The target is small ribosomal subunit protein uS8 from a candidate division WOR-3 bacterium.

Target sequence: MDAFADFLTRIRNGFRIRQREVSAPYARMKYELARVLLEEGFISNFQVEGEGHHKRIIISLKYDEDGASVIRGIEMISRQSRRLHVGVDQIPKVIGGLGVAVLTTSRGVMTDRDARRKRVGGEPICKVW

Starting nanobody, numbered sequentially along the chain: QVQLQESGGGLVQAGGSLRLSCAASGRTSSLYAMGWFRQAPGKEREFVAAVALIIGRTYNADSVKGRFTISRDNAKNTVSLQMNSLKPEDTAVYYCAANKGPDMDVGSVGYWGQGTQVTVSS

Predicted starting complex, target first:
């Protein structure tokens, strides 16, 4: 299984059963996704613990006052679609701008809105809503 | 089931303002997004503005940016559309829309209101 796809699945399974946290082995891409999720308000926190091959990333999932998950969905954009590097003029508006597409770009991992504002193109990797 | 009720439509002179409101009732906790579409006679229904109810992200169609502002009041399960600097081209039936997912394309919307007429005279 793709390690990034596994990470998204852990997050999805976690909020479906209302876990407080989920964890996965550390990777730079998982860290960058967690940062974006925190900045956009989808999670309450994240931490990196441990060293070497024991290093892990820990996501604190966020729930509203009724106990419903703030993240309603998180999906990997397919590998065929992910291979498409899109220019800034071609960044698709994810769901009329209501969901968040996350892209890798030459200037780092960022949301579709940040990429448009900074006028950089990139490869879409996942969408979250 | 979710029911949507619009209010606030009417006749206004060009350059004027109106505030539309949409109240949601029923199983509203399942909703992700609410927003507004409009349909002028002989034209297809088009997106105007929407808001993600929990995270608060908003999005406006290019044709109304800077003039229309969508806002939400989660305590009352309502969204409002403040329409400023109205033009005759804004004349249409305005429909409240809601969806359980993030898609607010016409074909993806899960729930529609009955519509409220907005008429902008020159």
């Amino acid at each position: 299984m793709d390690a990034f796809a596994d990470f998204l699945t852990r997050i999805r399974n976690g909020f479906r059963i209302r876990q407080r946290e989920v964890s996965a082995p550390y990777a730079r891409m998982k860290y960058e996704l967690a940062r974006v999720l925190l900045e956009e308000g989808f999670i309450s926190n994240f931490q990196v613990e441990g060293e070497g091959h024991h290093k892990r990333i820990i996501i604190s999932l966020k729930y509203d006052e009724d106990g419903a998950s703030v993240i309603r969905g998180i999906e990997m954009i397919s590998r065929q679609s992910r291979r498409l590097h899109v220019g800034v003029d071609q960044i698709p508006k994810v769901i009329g701008g209501l969901g968040v597409a996350v892209l890798t770009t030459s200037r780092g991992v960022m949301t579709d809105r940040d990429a448009r504002r900074k006028r950089v193109g990139g490869e879409p990797i996942c969408k979250v809503w | 089931q979710v029911q949507l009720q619009e209010s606030g439509g009417g006749l206004v002179q060009a350059g004027g303002s109106l505030r539309l409101s949409c109240a949601a009732s029923g199983r509203t906790s399942s909703l992700y997004a609410m927003g507004w579409f409009r349909q002028a006679p002989g034209k297809e229904r088009e997106f105007v503005a929407a808001v993600a109810l929990i995270i608060g992200r908003t999005y406006n169609a290019d044709s109304v940016k800077g003039r229309f502002t969508i806002s939400r009041d989660n305590a009352k399960n309502t969204v409002s559309l403040q329409m400023n600097s109205l033009k005759p081209e804004d004349t249409a039936v305005y429909y409240c829309a809601a969806n359980k997912g993030p898609d607010m394309d016409v074909g993806s919307v899960g729930y529609w209101g009955q519509g409220t007429q907005v008429t902008v005279s020159s």

All structures and effects on binding described here were computed rather than measured.

## Tyr32 to Phe

Changing Tyr32 to Phe in the nanobody's CDR1 left predicted binding about the same. Both rings lay against target Arg72 and Trp129, and Phe also reached target Leu98, so the hydroxyl appeared dispensable. The starting design remained the template, the best design so far.

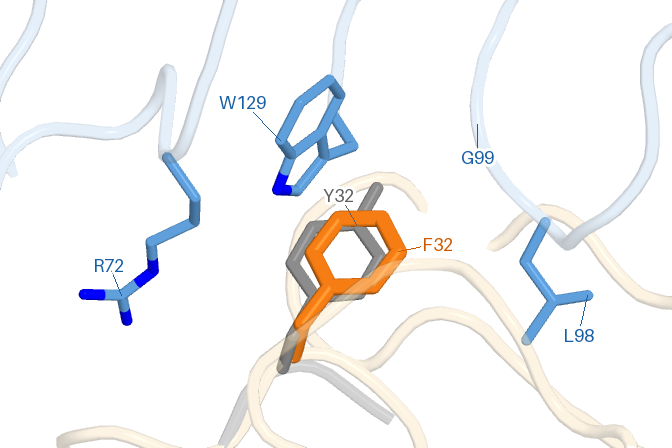
Tyr32 to Phe near target Arg72, Leu98 and Trp129, with the old side chain gray, the new one orange and target residues blue. In every panel, a dashed line is a polar contact in that particular model; the text counts only contacts that most of the models share.

## Asp103 to Glu, Gly110 to Asp

Substituting Asp103 to Glu and Gly110 to Asp in CDR3 brought no predicted gain or loss. Asp103 had only grazed target Ile95, while Glu103 and both residues at 110 made no lasting contact. The acidic groups apparently found no partner, and neither substitution was kept.

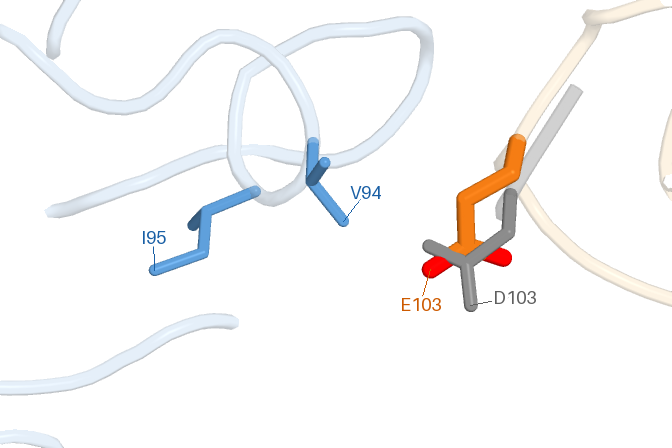
Asp103 to Glu beside target Val94 and Ile95.

## Arg57 to Gln

Arg57 to Gln, in CDR2, was predicted to impair binding. The arginine had formed a salt bridge with target Asp112 and rested against target Val100 and Arg113, despite the latter's like charge. Neutral Gln cannot form that bridge, a plausible cause, although the variant could not be placed reliably on the target. Arg57 stayed.

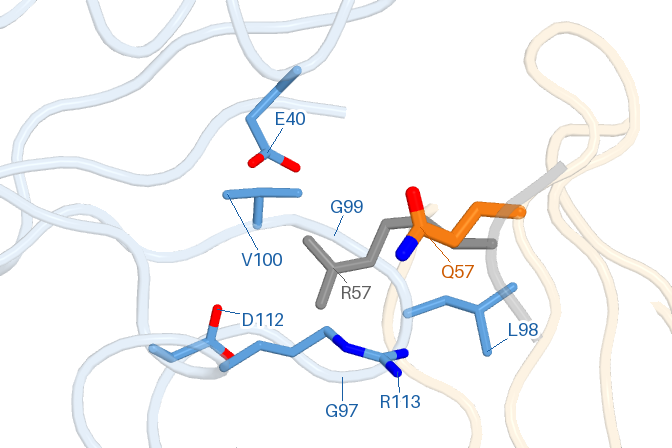
Arg57 to Gln with target Glu40, Val100, Asp112 and Arg113.

## Tyr59 to Ser

Tyr59 to Ser, also in CDR2, gave a predicted gain. Tyr had hydrogen-bonded to target Lys93 and leaned on it and Gly97. Ser instead bonded to the backbone of target Gly96 and touched Leu98, suggesting that a small polar side chain fitted this loop better. Although binder Thr58 lost its backbone hydrogen bond to target Arg113, this variant became the template.

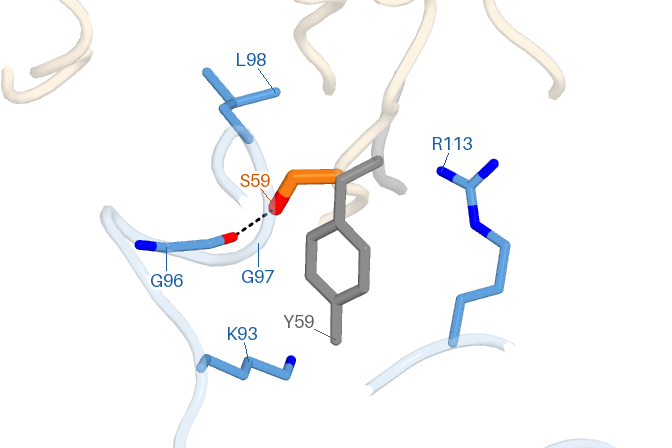
Tyr59 to Ser with target Lys93, Gly96, Gly97 and Leu98.

## Ile54 to Leu, Lys100 to Gly

Combining Ile54 to Leu in CDR2 with Lys100 to Gly in CDR3 made little predicted difference. Leu retained the contact with target Val70 and added Asp64. Binder position 100 hydrogen-bonded to target Arg72 through its backbone, which Gly could do as well. Binder Arg57 and Thr58 also gained contacts, without net benefit, and the template was unchanged.

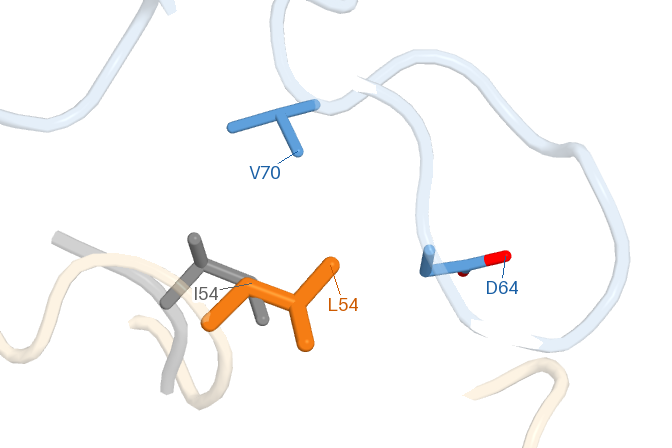
Ile54 to Leu beside target Asp64 and Val70.

## Arg57 to Asn

With Arg57 to Asn, the nanobody was predicted to bind more weakly. In the current template, Arg57 formed salt bridges with both Glu40 and Asp112 of the target. Asn still touched target Leu98 and hydrogen-bonded to the Gly99 backbone, and it added a bond to Arg113, but it lost both bridges and the Val100 contact. Hydrogen bonds apparently could not replace charge and reach, so Arg was retained.

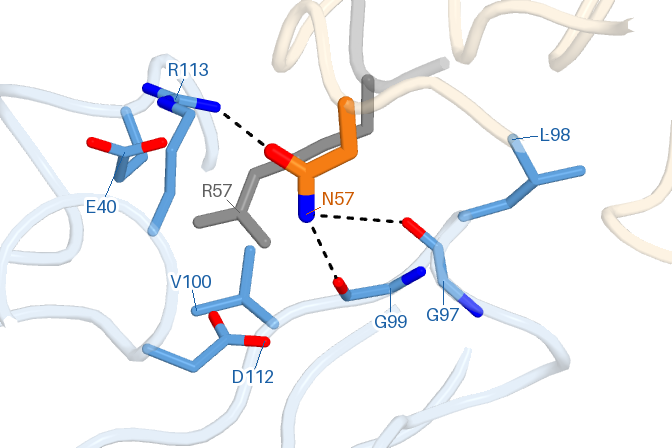
Arg57 to Asn with target Glu40, Leu98, Gly99, Asp112 and Arg113.

## Tyr32 to Ser

A predicted loss followed Tyr32 to Ser, which was dropped. Ser only brushed target Arg72 and Trp129, where the ring had packed. A flat aromatic face suits both guanidinium and indole groups, and Ser was probably too small to cover them.

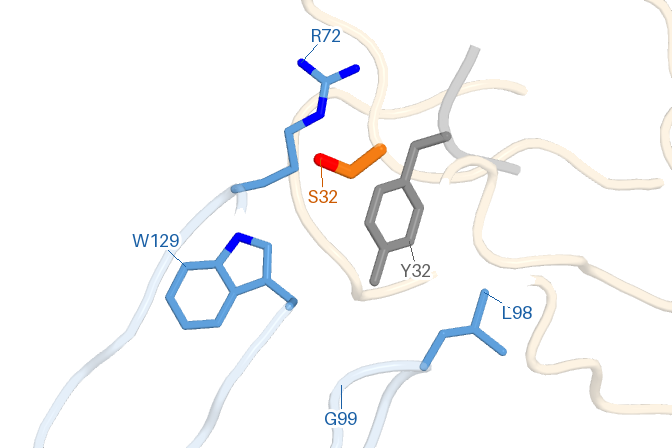
Tyr32 to Ser near target Arg72 and Trp129.

## Tyr32 to His, Ile54 to Thr

Tyr32 to His together with Ile54 to Thr was predicted to bind about as well as the template, which stayed in place. His held on to target Arg72 but lost Trp129, Thr still met target Val70, and binder Arg57 gained contacts with target Gly97 and Gly99. A smaller ring at 32 thus seemed tolerable, at least in this pairing.

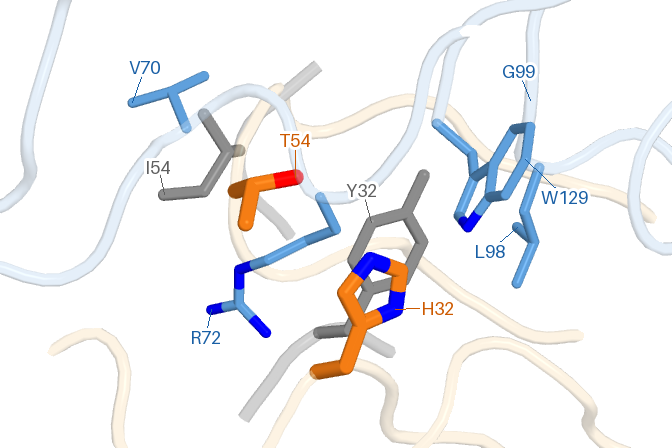
Tyr32 to His and Ile54 to Thr with target Val70, Arg72 and Trp129.

## Ala52 to Phe, Ser59 to His

The CDR2 pair Ala52 to Phe and Ser59 to His caused a large predicted loss and was discarded. Phe pressed against target Leu98, which Ala had scarcely reached, and His kept the bond to target Gly96 while packing along Gly96 to Leu98. New hydrogen bonds appeared elsewhere, but binder Tyr32 lost target Trp129 and binder Pro102 lost target Ile95. The added bulk may have shifted the nanobody, though neither substitution could be blamed individually.

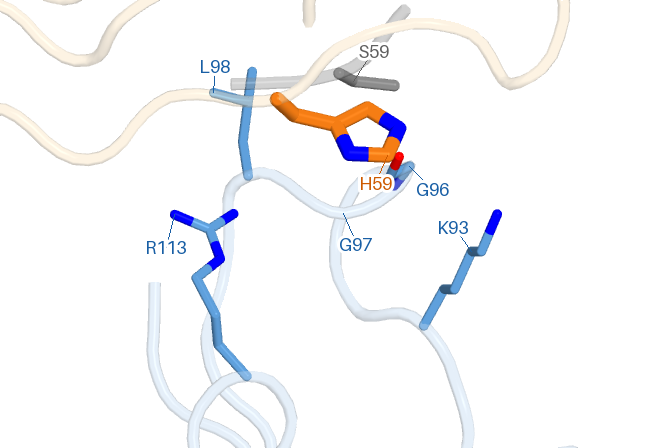
Ser59 to His beside target Gly96, Gly97 and Leu98.

## Tyr32 to Leu, Arg57 to Met

Tyr32 to Leu with Arg57 to Met was predicted to impair binding severely. No dependable pose emerged, so the new contacts were unknown. The pair removed both the ring facing target Arg72 and Trp129 and the charge facing Glu40 and Asp112, and either loss could have contributed. Neither substitution was carried forward.

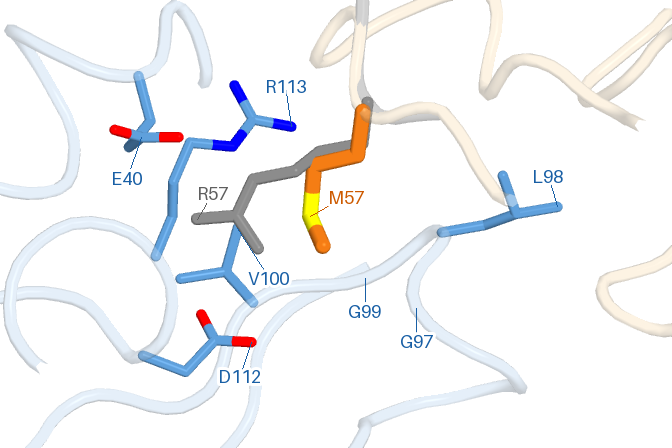
Arg57 to Met, overlaid on the template's pose, with target Glu40, Asp112 and Arg113.

## Arg57 to Glu

Reversing the charge with Arg57 to Glu produced a large predicted loss, again with an uncertain pose. In the template's arrangement, Glu would face the target's acidic Glu40 and Asp112, probably turning attraction into repulsion that nearby Arg113 could not offset. The template kept Arg57.

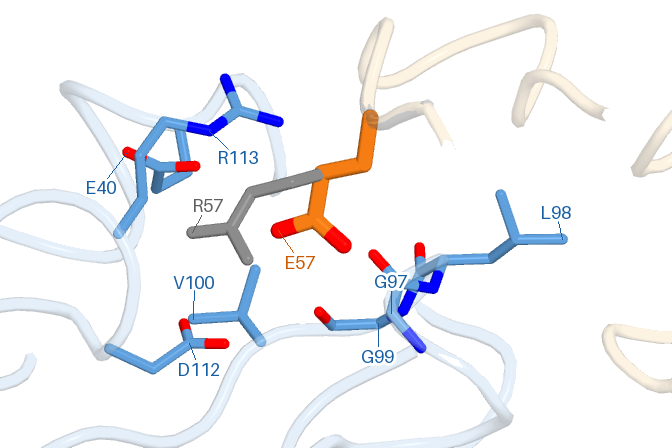
Arg57 to Glu, overlaid on the template's pose, with target Glu40, Asp112 and Arg113.

## Asp103 to Pro

Asp103 to Pro was predicted to improve binding and became the template. Like Asp, Pro only skimmed target Ile95, so its own contacts did not explain the gain. Neighboring binder Met104 now reached target Leu98. Proline may have steadied CDR3, or removing a charge beside hydrophobic Ile95 may have helped.

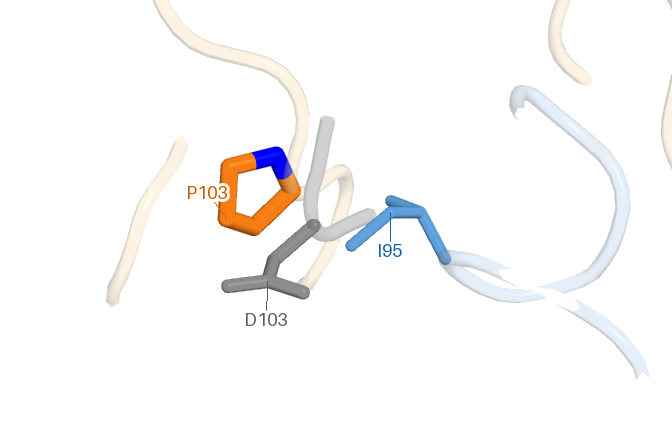
Asp103 to Pro beside target Ile95.

## Ser59 to Tyr

The reversion Ser59 to Tyr was predicted to bind far more weakly, and Ser stayed. Tyr lay against target Gly96 but lost the hydrogen bond to its backbone and the Leu98 contact. Added contacts from binder Arg57 and Thr58 did not compensate, supporting the inference that this loop preferred a small residue.

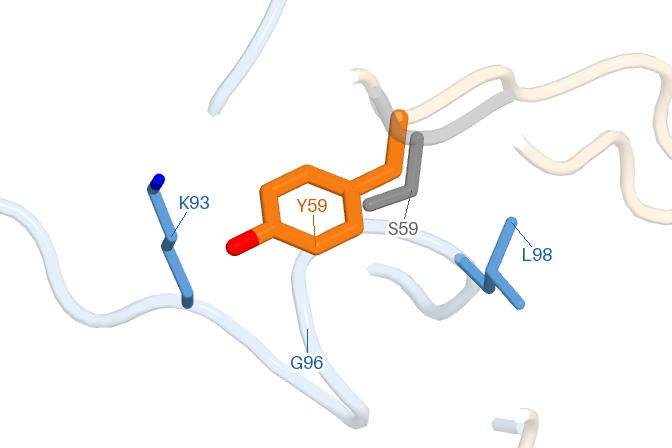
Ser59 to Tyr with target Lys93, Gly96 and Leu98.

## Ile54 to Asn, Pro102 to Gly

Ile54 to Asn combined with Pro102 to Gly yielded a predicted gain and became the template. Asn still touched target Val70 and added a hydrogen bond to its backbone. Gly gave up most of proline's packing against target Ile95 and Trp129, while binder Tyr32 gained packing against Ile95 and Leu98, perhaps using the freed space. Binder Arg57 gained a bond to target Gly97, whereas Ser29, Ser30 and Tyr32 in CDR1 lost hydrogen bonds. The two substitutions' contributions could not be separated.

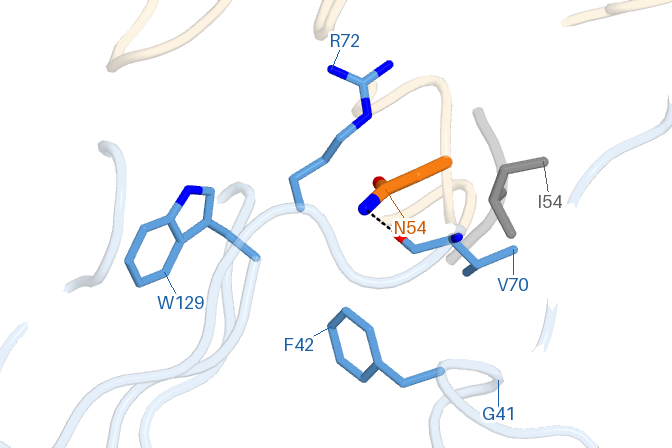
Ile54 to Asn with target Phe42, Val70 and Arg72.

## Thr58 to Ser

Predicted binding held steady with Thr58 to Ser, which was not adopted. By now this CDR2 position again hydrogen-bonded to target Arg113. It did so through its backbone, which probably explained why losing a methyl group mattered little.

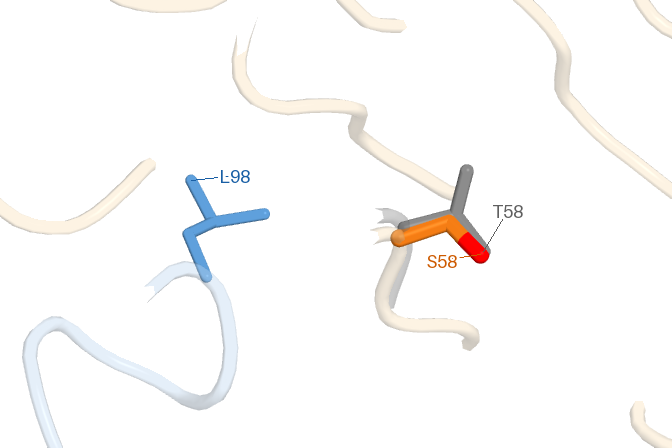
Thr58 to Ser near target Leu98.

## The final design and what the target favors

The best design carried Ile54 to Asn, Tyr59 to Ser, Pro102 to Gly and Asp103 to Pro. It had a confidently modelled interface and was predicted to bind far more tightly than the start.

Final sequence: QVQLQESGGGLVQAGGSLRLSCAASGRTSSLYAMGWFRQAPGKEREFVAAVALNIGRTSNADSVKGRFTISRDNAKNTVSLQMNSLKPEDTAVYYCAANKGGPMDVGSVGYWGQGTQVTVSS

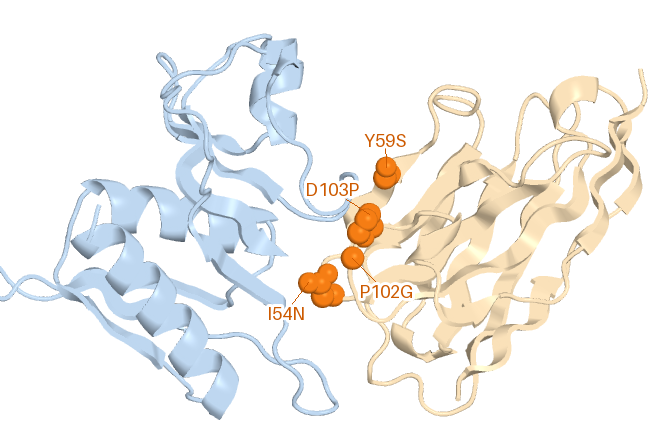
The final complex, with the target pale blue, the binder pale orange and side chains that differ from the start as orange spheres.

The predictions favored three main features in the binder. Position 57 needed the length and positive charge of Arg to reach target Asp112 and, in some models, Glu40. Position 32 favored an aromatic ring against target Arg72 and Trp129. Position 59 favored a small hydrogen-bonding residue, Ser, against the backbone of target Gly96.

Around these, the predictions supported Pro103 beside target Ile95 and, as a pair, Gly102 with Asn54, the latter bonding to target Val70. Binder Ala50 and Ile55 supplied hydrophobic contacts with target Leu98 and Phe42, though neither was varied. The choices to avoid were neutral or acidic residues at 57, a small side chain at 32, and bulk at 59, whether Tyr alone or His paired with Phe52.